Scientist: The target is bacterial 6-oxocamphor hydrolase: MTLCTDDVVFQDGHFSLGFVPGDGQLVTLQELIGAKRAAHMVYTGENIDAKTALAWGMINEVVAKDKLMARALELAEKIMKQTRATRCMTHHLLTRDWKRRLINDFQFHITQEGFASLIDRPQHDLNKLREKWEEE

The starting nanobody is: QLQLVESGGGLVQAGGSMRLSCAASGTEPIFSMGWHRQAPGKQRELVARIGPGEIKYDDSVKGRFTISRDNTKNTVYLQMNSLKVEDTAVYYCAADVPLDPGGFMFRRYWGQGTQVTVSS

Predicted structure:
Amino acid sequence: MTLCTDDVVFQDGHFSLGFVPGDGQLVTLQELIGAKRAAHMVYTGENIDAKTALAWGMINEVVAKDKLMARALELAEKIMKQTRATRCMTHHLLTRDWKRRLINDFQFHITQEGFASLIDRPQHDLNKLREKWEEE
Amino acid sequence: QLQLVESGGGLVQAGGSMRLSCAASGTEPIFSMGWHRQAPGKQRELVARIGPGEIKYDDSVKGRFTISRDNTKNTVYLQMNSLKVEDTAVYYCAADVPLDPGGFMFRRYWGQGTQVTVSS
Repeated sequence: MTLCTDDVVFQDGHFSLGFVPGDGQLVTLQELIGAKRAAHMVYTGENIDAKTALAWGMINEVVAKDKLMARALELAEKIMKQTRATRCMTHHLLTRDWKRRLINDFQFHITQEGFASLIDRPQHDLNKLREKWEEE
Repeated sequence: QLQLVESGGGLVQAGGSMRLSCAASGTEPIFSMGWHRQAPGKQRELVARIGPGEIKYDDSVKGRFTISRDNTKNTVYLQMNSLKVEDTAVYYCAADVPLDPGGFMFRRYWGQGTQVTVSS
């Protein structure tokens, strides 16, 4: 479960910087917001505010900064009304499917990132990136 | 904490030009900076944003406004040319500071705003 304040924004900058986002983040992002919204964020680098993240299902609640900890503790206390076994085994079930997908696909994601970096090494040269930043 | 101070706003006639500045003070690393504006009765909207490897403009200002950044001074500028009455708004500086090592979550800091008024 994820709570955030309204001054938090989300962005995936890998593609915009010329990198493959191969750390497995695409598995979790697609699961949370769906393939189309994930593709939009990745390809455009679009900055998503807290209200949009809530509407897309990326987070559970937007909470005022001065109430964030109180709300987090309230939710934790509600969960802790159940036994440790019930809490732990429920967590196992809630996380099993995406953990299995991540384990199965993570090596492929890493190989795609690594392979692209090896092929495009001249494009990822630090001096070329520095020149681009200095033109701005 | 990060503090943002805007300057350069004021009154200008339609077709004129104006340059806004925003200086950031503080110790936090800044990933990106930008300008937003809020016209009376409207929601605050993005005008321009500058970050690593990317500059983004709202369609309504493309070709008229230019964002630039001086990283040595943590200062962002907005050069506004060919101003229209519709550009009248309070202009806010924004800066995004990473919250996580992977650079996916950012805290957005806001300046106090500077009024830009374009008269016909």

Colleague: All structures and binding outcomes here are predictions, untested by experiment.

Scientist: Numbering sequentially along each chain, the first step changes nanobody glutamate 54 to serine, aspartate 96 to methionine, methionine 105 to tyrosine and arginine 108 to tryptophan. What happens?

Colleague: Glu54 and Asp96 only graze the target, Met105 rests on target Phe10, and Arg108 contacts target Asp7, Val9 and Asn47. The set is expected to reduce affinity greatly. No reliable binding pose emerges, and no single edit can be blamed.

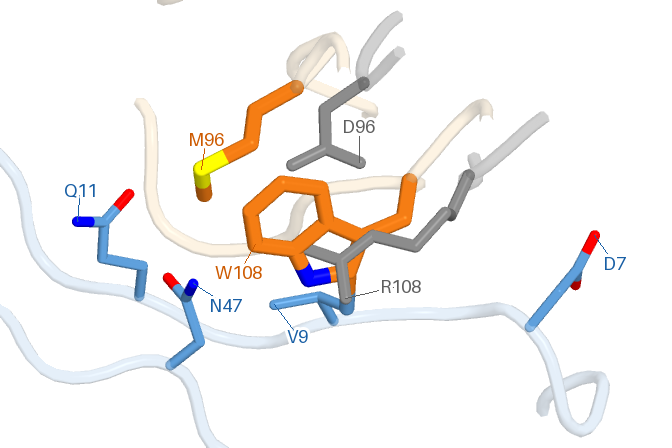
Arginine 108 to tryptophan and aspartate 96 to methionine near target Asp7, Val9 and Asn47, with old side chains gray, new ones orange and target residues blue. Throughout, dashed lines are the polar contacts of just the one model drawn; only those that persist from model to model count as bonds in the text.

Scientist: What about glycine 53 to tryptophan, glutamate 54 to serine, isoleucine 55 to tyrosine and phenylalanine 106 to tryptophan?

Colleague: Only Phe106 is well engaged, pairing backbones with target Val9 and leaning on Gln11. This variant is far inferior by the score and cannot be placed confidently. Added bulk may be responsible.

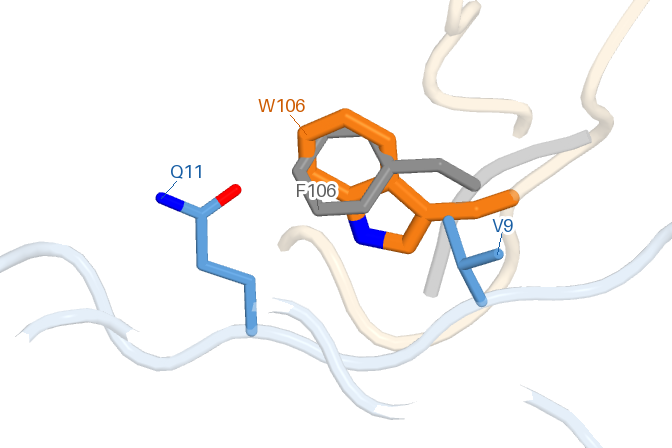
Phenylalanine 106 to tryptophan, overlaid on the baseline pose beside target Val9 and Gln11.

Scientist: And glycine 53 to glutamate alone?

Colleague: Gly53 brushes target Ser16, Leu17 and Glu136. Expected affinity drops sharply, and the pose becomes uncertain. Negative charge may be unwelcome near that target glutamate.

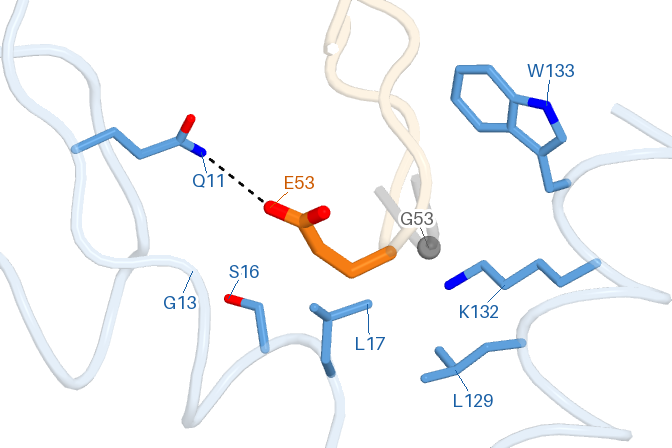
Glycine 53 to glutamate near target Ser16 and Leu17.

Scientist: Suppose we combine glycine 53 to tyrosine, glutamate 54 to aspartate, valine 97 to threonine and leucine 99 to isoleucine.

Colleague: Leu99 lies against target Val8, while the others make little or no contact. By the score, the combination is far inferior. Without a dependable pose, the cause stays open.

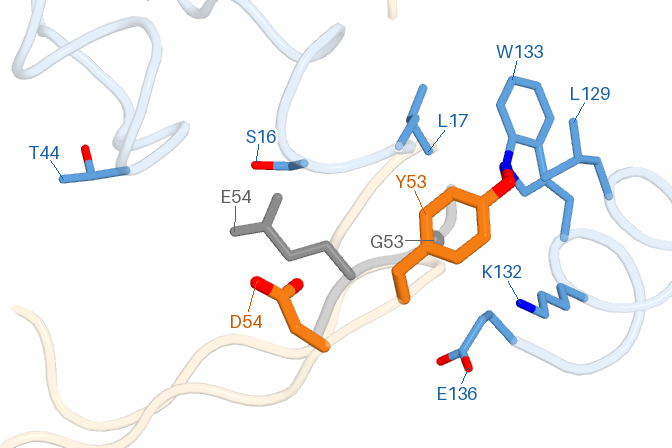
Glycine 53 to tyrosine and glutamate 54 to aspartate near target Ser16, Leu17 and Thr44.

Scientist: How about isoleucine 50 to arginine, glutamate 54 to glutamine, isoleucine 55 to histidine and arginine 107 to tyrosine?

Colleague: Of these, only Arg107 engages closely, with a salt bridge to target Asp7 and a hydrogen bond to Thr5. A large reduction in affinity is expected, with no convincing pose. Losing the salt bridge may contribute.

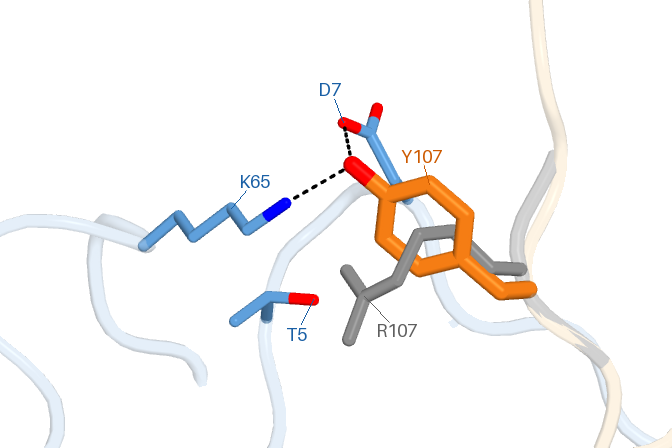
Arginine 107 to tyrosine near target Thr5, Asp7 and Lys65.

Scientist: What does arginine 49 to asparagine do?

Colleague: Arg49 only skims target Gln11 and Asn47. The edit is far inferior by the score and leaves the pose unresolved, which such faint contacts don't explain. The starting design remains the baseline.

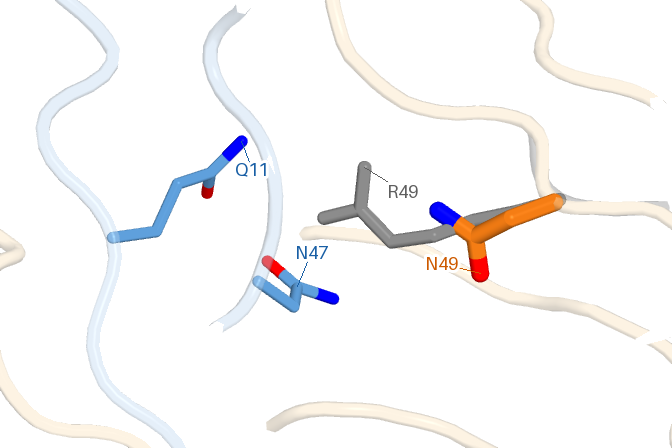
Arginine 49 to asparagine near target Gln11 and Asn47.

Scientist: The next step is serine 32 to glutamate, glycine 53 to arginine, glycine 103 to tyrosine and methionine 105 to valine.

Colleague: Ser32 has no steady partner, both glycines hardly reach the target, and Met105 sits on target Phe10. Together the edits are expected to enhance affinity, and all four enter the baseline. Glu32 hydrogen-bonds to target Gln11, Arg53 lies along target Ser16 and Leu17, and Val105 keeps the Phe10 contact. Tyr103 pairs backbones with target Gly13 and covers Leu17, which nanobody Phe31 now also reaches. This broader coverage probably outweighs the loosened contacts with target Val8 and Asp12.

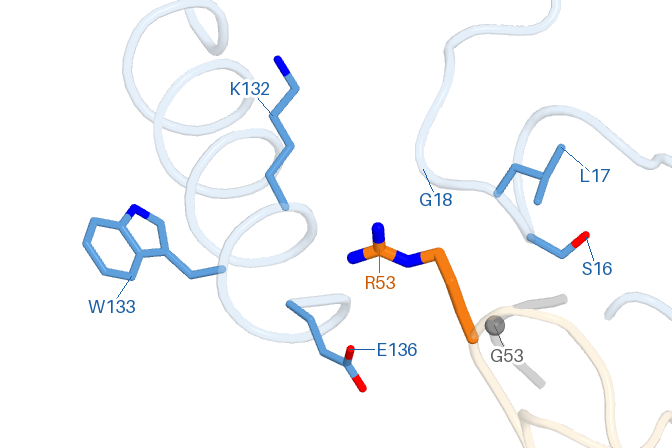
Glycine 53 to arginine near target Ser16, Leu17 and Gly18.

Scientist: What if we revert arginine 53 to glycine?

Colleague: Arg53 rests against target Ser16 and Leu17. Expected affinity is about unchanged, so the baseline keeps arginine. Gly53 scarcely reaches those residues and some neighboring contacts fade, while nanobody Phe104 regains target Asp12. The previous gain therefore probably owes more to the other three edits.

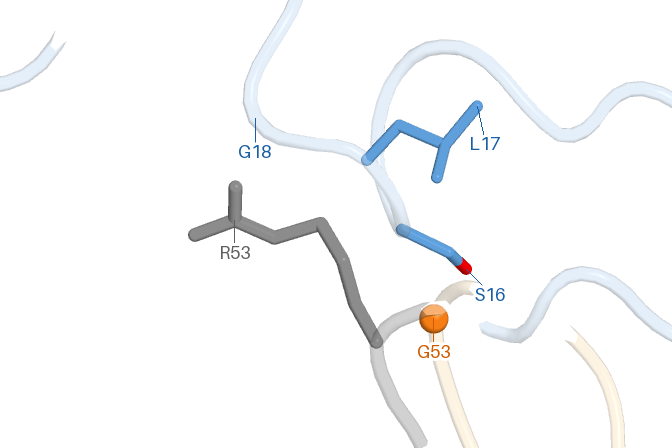
Arginine 53 to glycine near target Ser16, Leu17 and Gly18.

Scientist: And leucine 99 to alanine?

Colleague: In this baseline Leu99 only brushes target Val8. Shortening it is expected to reduce affinity greatly, and no trustworthy pose remains. That contact doesn't account for the loss; perhaps leucine supports the shape of its loop, CDR3.

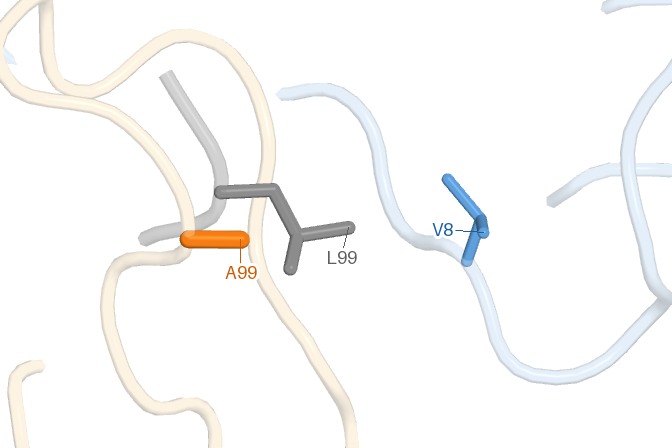
Leucine 99 to alanine beside target Val8.

Scientist: How does glutamate 54 to leucine fare?

Colleague: Glu54 lightly touches target Thr44. Leucine is superior by the score and joins the baseline. It finds no steady partner in this model, and a few contacts disappear, including a hydrogen bond from nanobody Lys56 to target Thr44. The contacts don't explain the gain, though shedding an unpaired charge might.

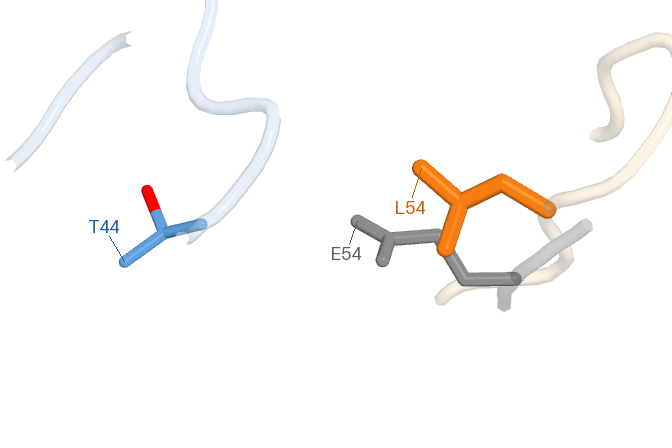
Glutamate 54 to leucine beside target Thr44.

Scientist: Now take phenylalanine 31 to serine, proline 52 to valine, arginine 53 to phenylalanine and valine 105 to glutamate.

Colleague: The first three gather around target Leu17, and Val105 meets target Phe10. The result is far inferior by the score, with no reliable placement. Uncovering Leu17 or putting a charge against Phe10 could each be costly.

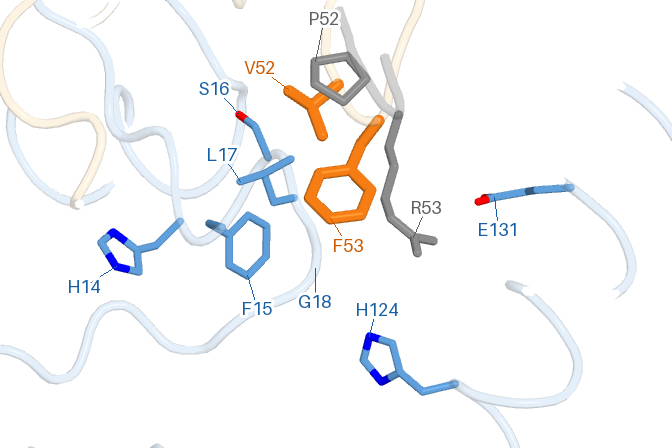
Arginine 53 to phenylalanine and proline 52 to valine, overlaid on the baseline pose near target Ser16, Leu17 and Gly18.

Scientist: What of arginine 53 to phenylalanine, lysine 56 to asparagine, phenylalanine 104 to histidine and phenylalanine 106 to tryptophan?

Colleague: Arg53 contacts target Leu17, Lys56 grazes target Thr44, and Phe106 leans on target Gln11. Phe104 nestles among target Phe10, Leu29, Met41 and Met58. Affinity is expected to fall steeply, and the pose is uncertain. Polar histidine may suit that greasy pocket poorly, though this step doesn't isolate it.

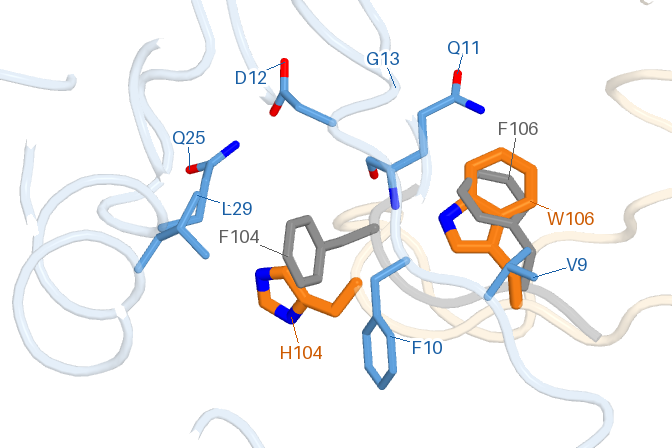
Phenylalanine 104 to histidine and phenylalanine 106 to tryptophan, overlaid on the baseline pose near target Val9, Phe10, Gln11 and Leu29.

Scientist: And aspartate 96 to leucine?

Colleague: Asp96 makes only glancing contact with target Val9 and Asn47. This edit is expected to enhance affinity and is carried forward. Leu96 settles against Val9, and nanobody Glu32 gains a hydrogen bond to Asn47. A hydrocarbon side chain likely suits the valine better than a carboxylate, which is costly to strip of water.

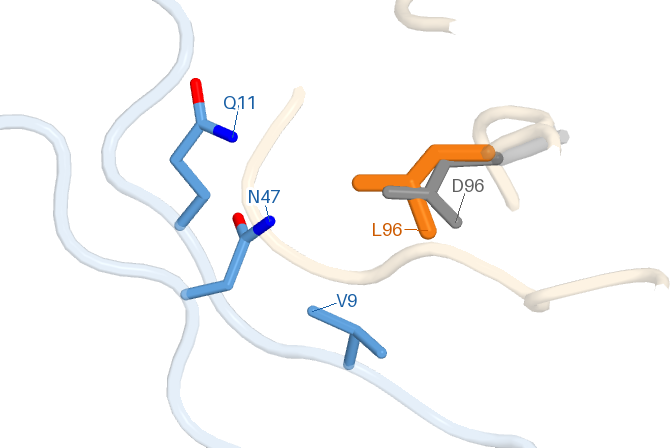
Aspartate 96 to leucine near target Val9, Gln11 and Asn47.

Scientist: Then what about leucine 96 to glutamate?

Colleague: Leu96 sits on target Val9. Glutamate is far inferior by the score, so leucine stays. Glu96 still reaches Val9 and hydrogen-bonds to target Asn47, but nanobody Glu32 loses its own bond there and Tyr103 slips off target Leu17. With both acids trailing leucine, this position seems to disfavor negative charge.

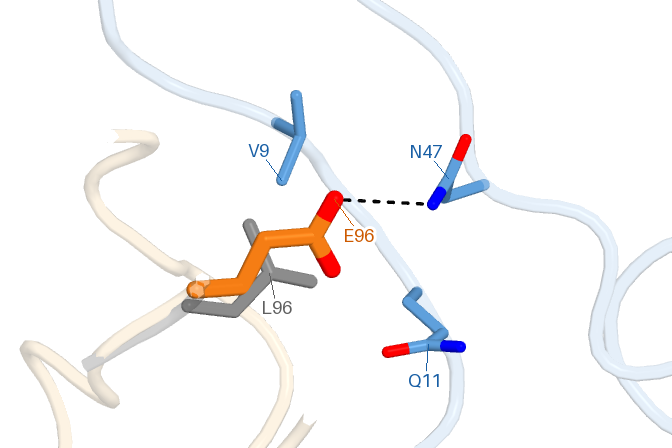
Leucine 96 to glutamate near target Val9, Gln11 and Asn47.

Scientist: What comes of glycine 102 to histidine?

Colleague: Gly102 hydrogen-bonds through its backbone to target His14. The variant is comparable by the score, and the baseline retains glycine. His102 keeps that bond and adds another to target Asp23. The extra bond may merely replace one with water.

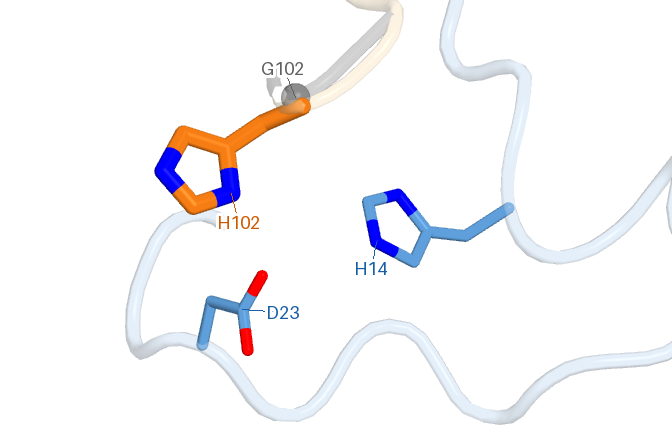
Glycine 102 to histidine near target His14 and Asp23.

Scientist: Consider leucine 54 to phenylalanine, glycine 102 to glutamate, tyrosine 103 to phenylalanine and phenylalanine 106 to valine.

Colleague: In this baseline, their target partners are Gly45 for Leu54, His14 for Gly102, Gly13 and Leu17 for Tyr103, and Val9 and Gln11 for Phe106. The step is expected to reduce affinity greatly and yields no credible pose. The smaller valine may cover Gln11 poorly, but any of the four could matter.

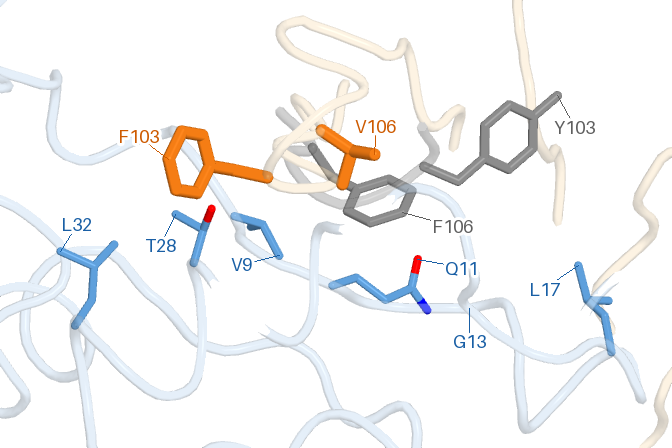
Phenylalanine 106 to valine and tyrosine 103 to phenylalanine near target Val9, Gln11, Gly13 and Leu17.

Scientist: Which design is best overall?

Colleague: The one carrying Glu32, Arg53, Leu54, Leu96, Tyr103 and Val105. It is far superior to the start by the score, with a confidently predicted interface: QLQLVESGGGLVQAGGSMRLSCAASGTEPIFEMGWHRQAPGKQRELVARIGPRLIKYDDSVKGRFTISRDNTKNTVYLQMNSLKVEDTAVYYCAALVPLDPGYFVFRRYWGQGTQVTVSS

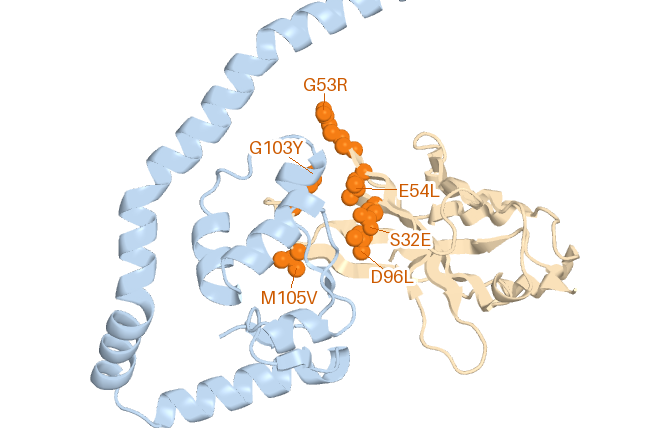
The final complex, with the target pale blue, the nanobody pale orange and side chains that differ from the start as orange spheres.

Scientist: So what does this target want from a binder?

Colleague: The predictions favor a CDR3 that pairs backbones with the target from Asp7 to Gly13, through nanobody Tyr103, Phe104, Phe106 and Arg108. Around that pairing they favor nonpolar side chains: Phe104 in the pocket by target Met41 and Met58, Val105 on target Phe10, and Leu96 on target Val9. Nanobody Phe31, Pro52 and Tyr103 surround target Leu17 with rings. Among polar contacts, Glu32 bonds to target Gln11 and Asn47, and Arg107 pairs with target Asp7. Most of these roles are inferred from the modelled structure rather than isolated by an edit.

Single edits favor leucine at nanobody positions 54 and 96, and keeping Arg49 and Leu99 despite their modest contacts. Position 53 tolerates glycine or arginine, and 102 glycine or histidine. The predictions argue against glutamate at 53, acids at 96, and assuming that an added hydrogen bond means tighter binding.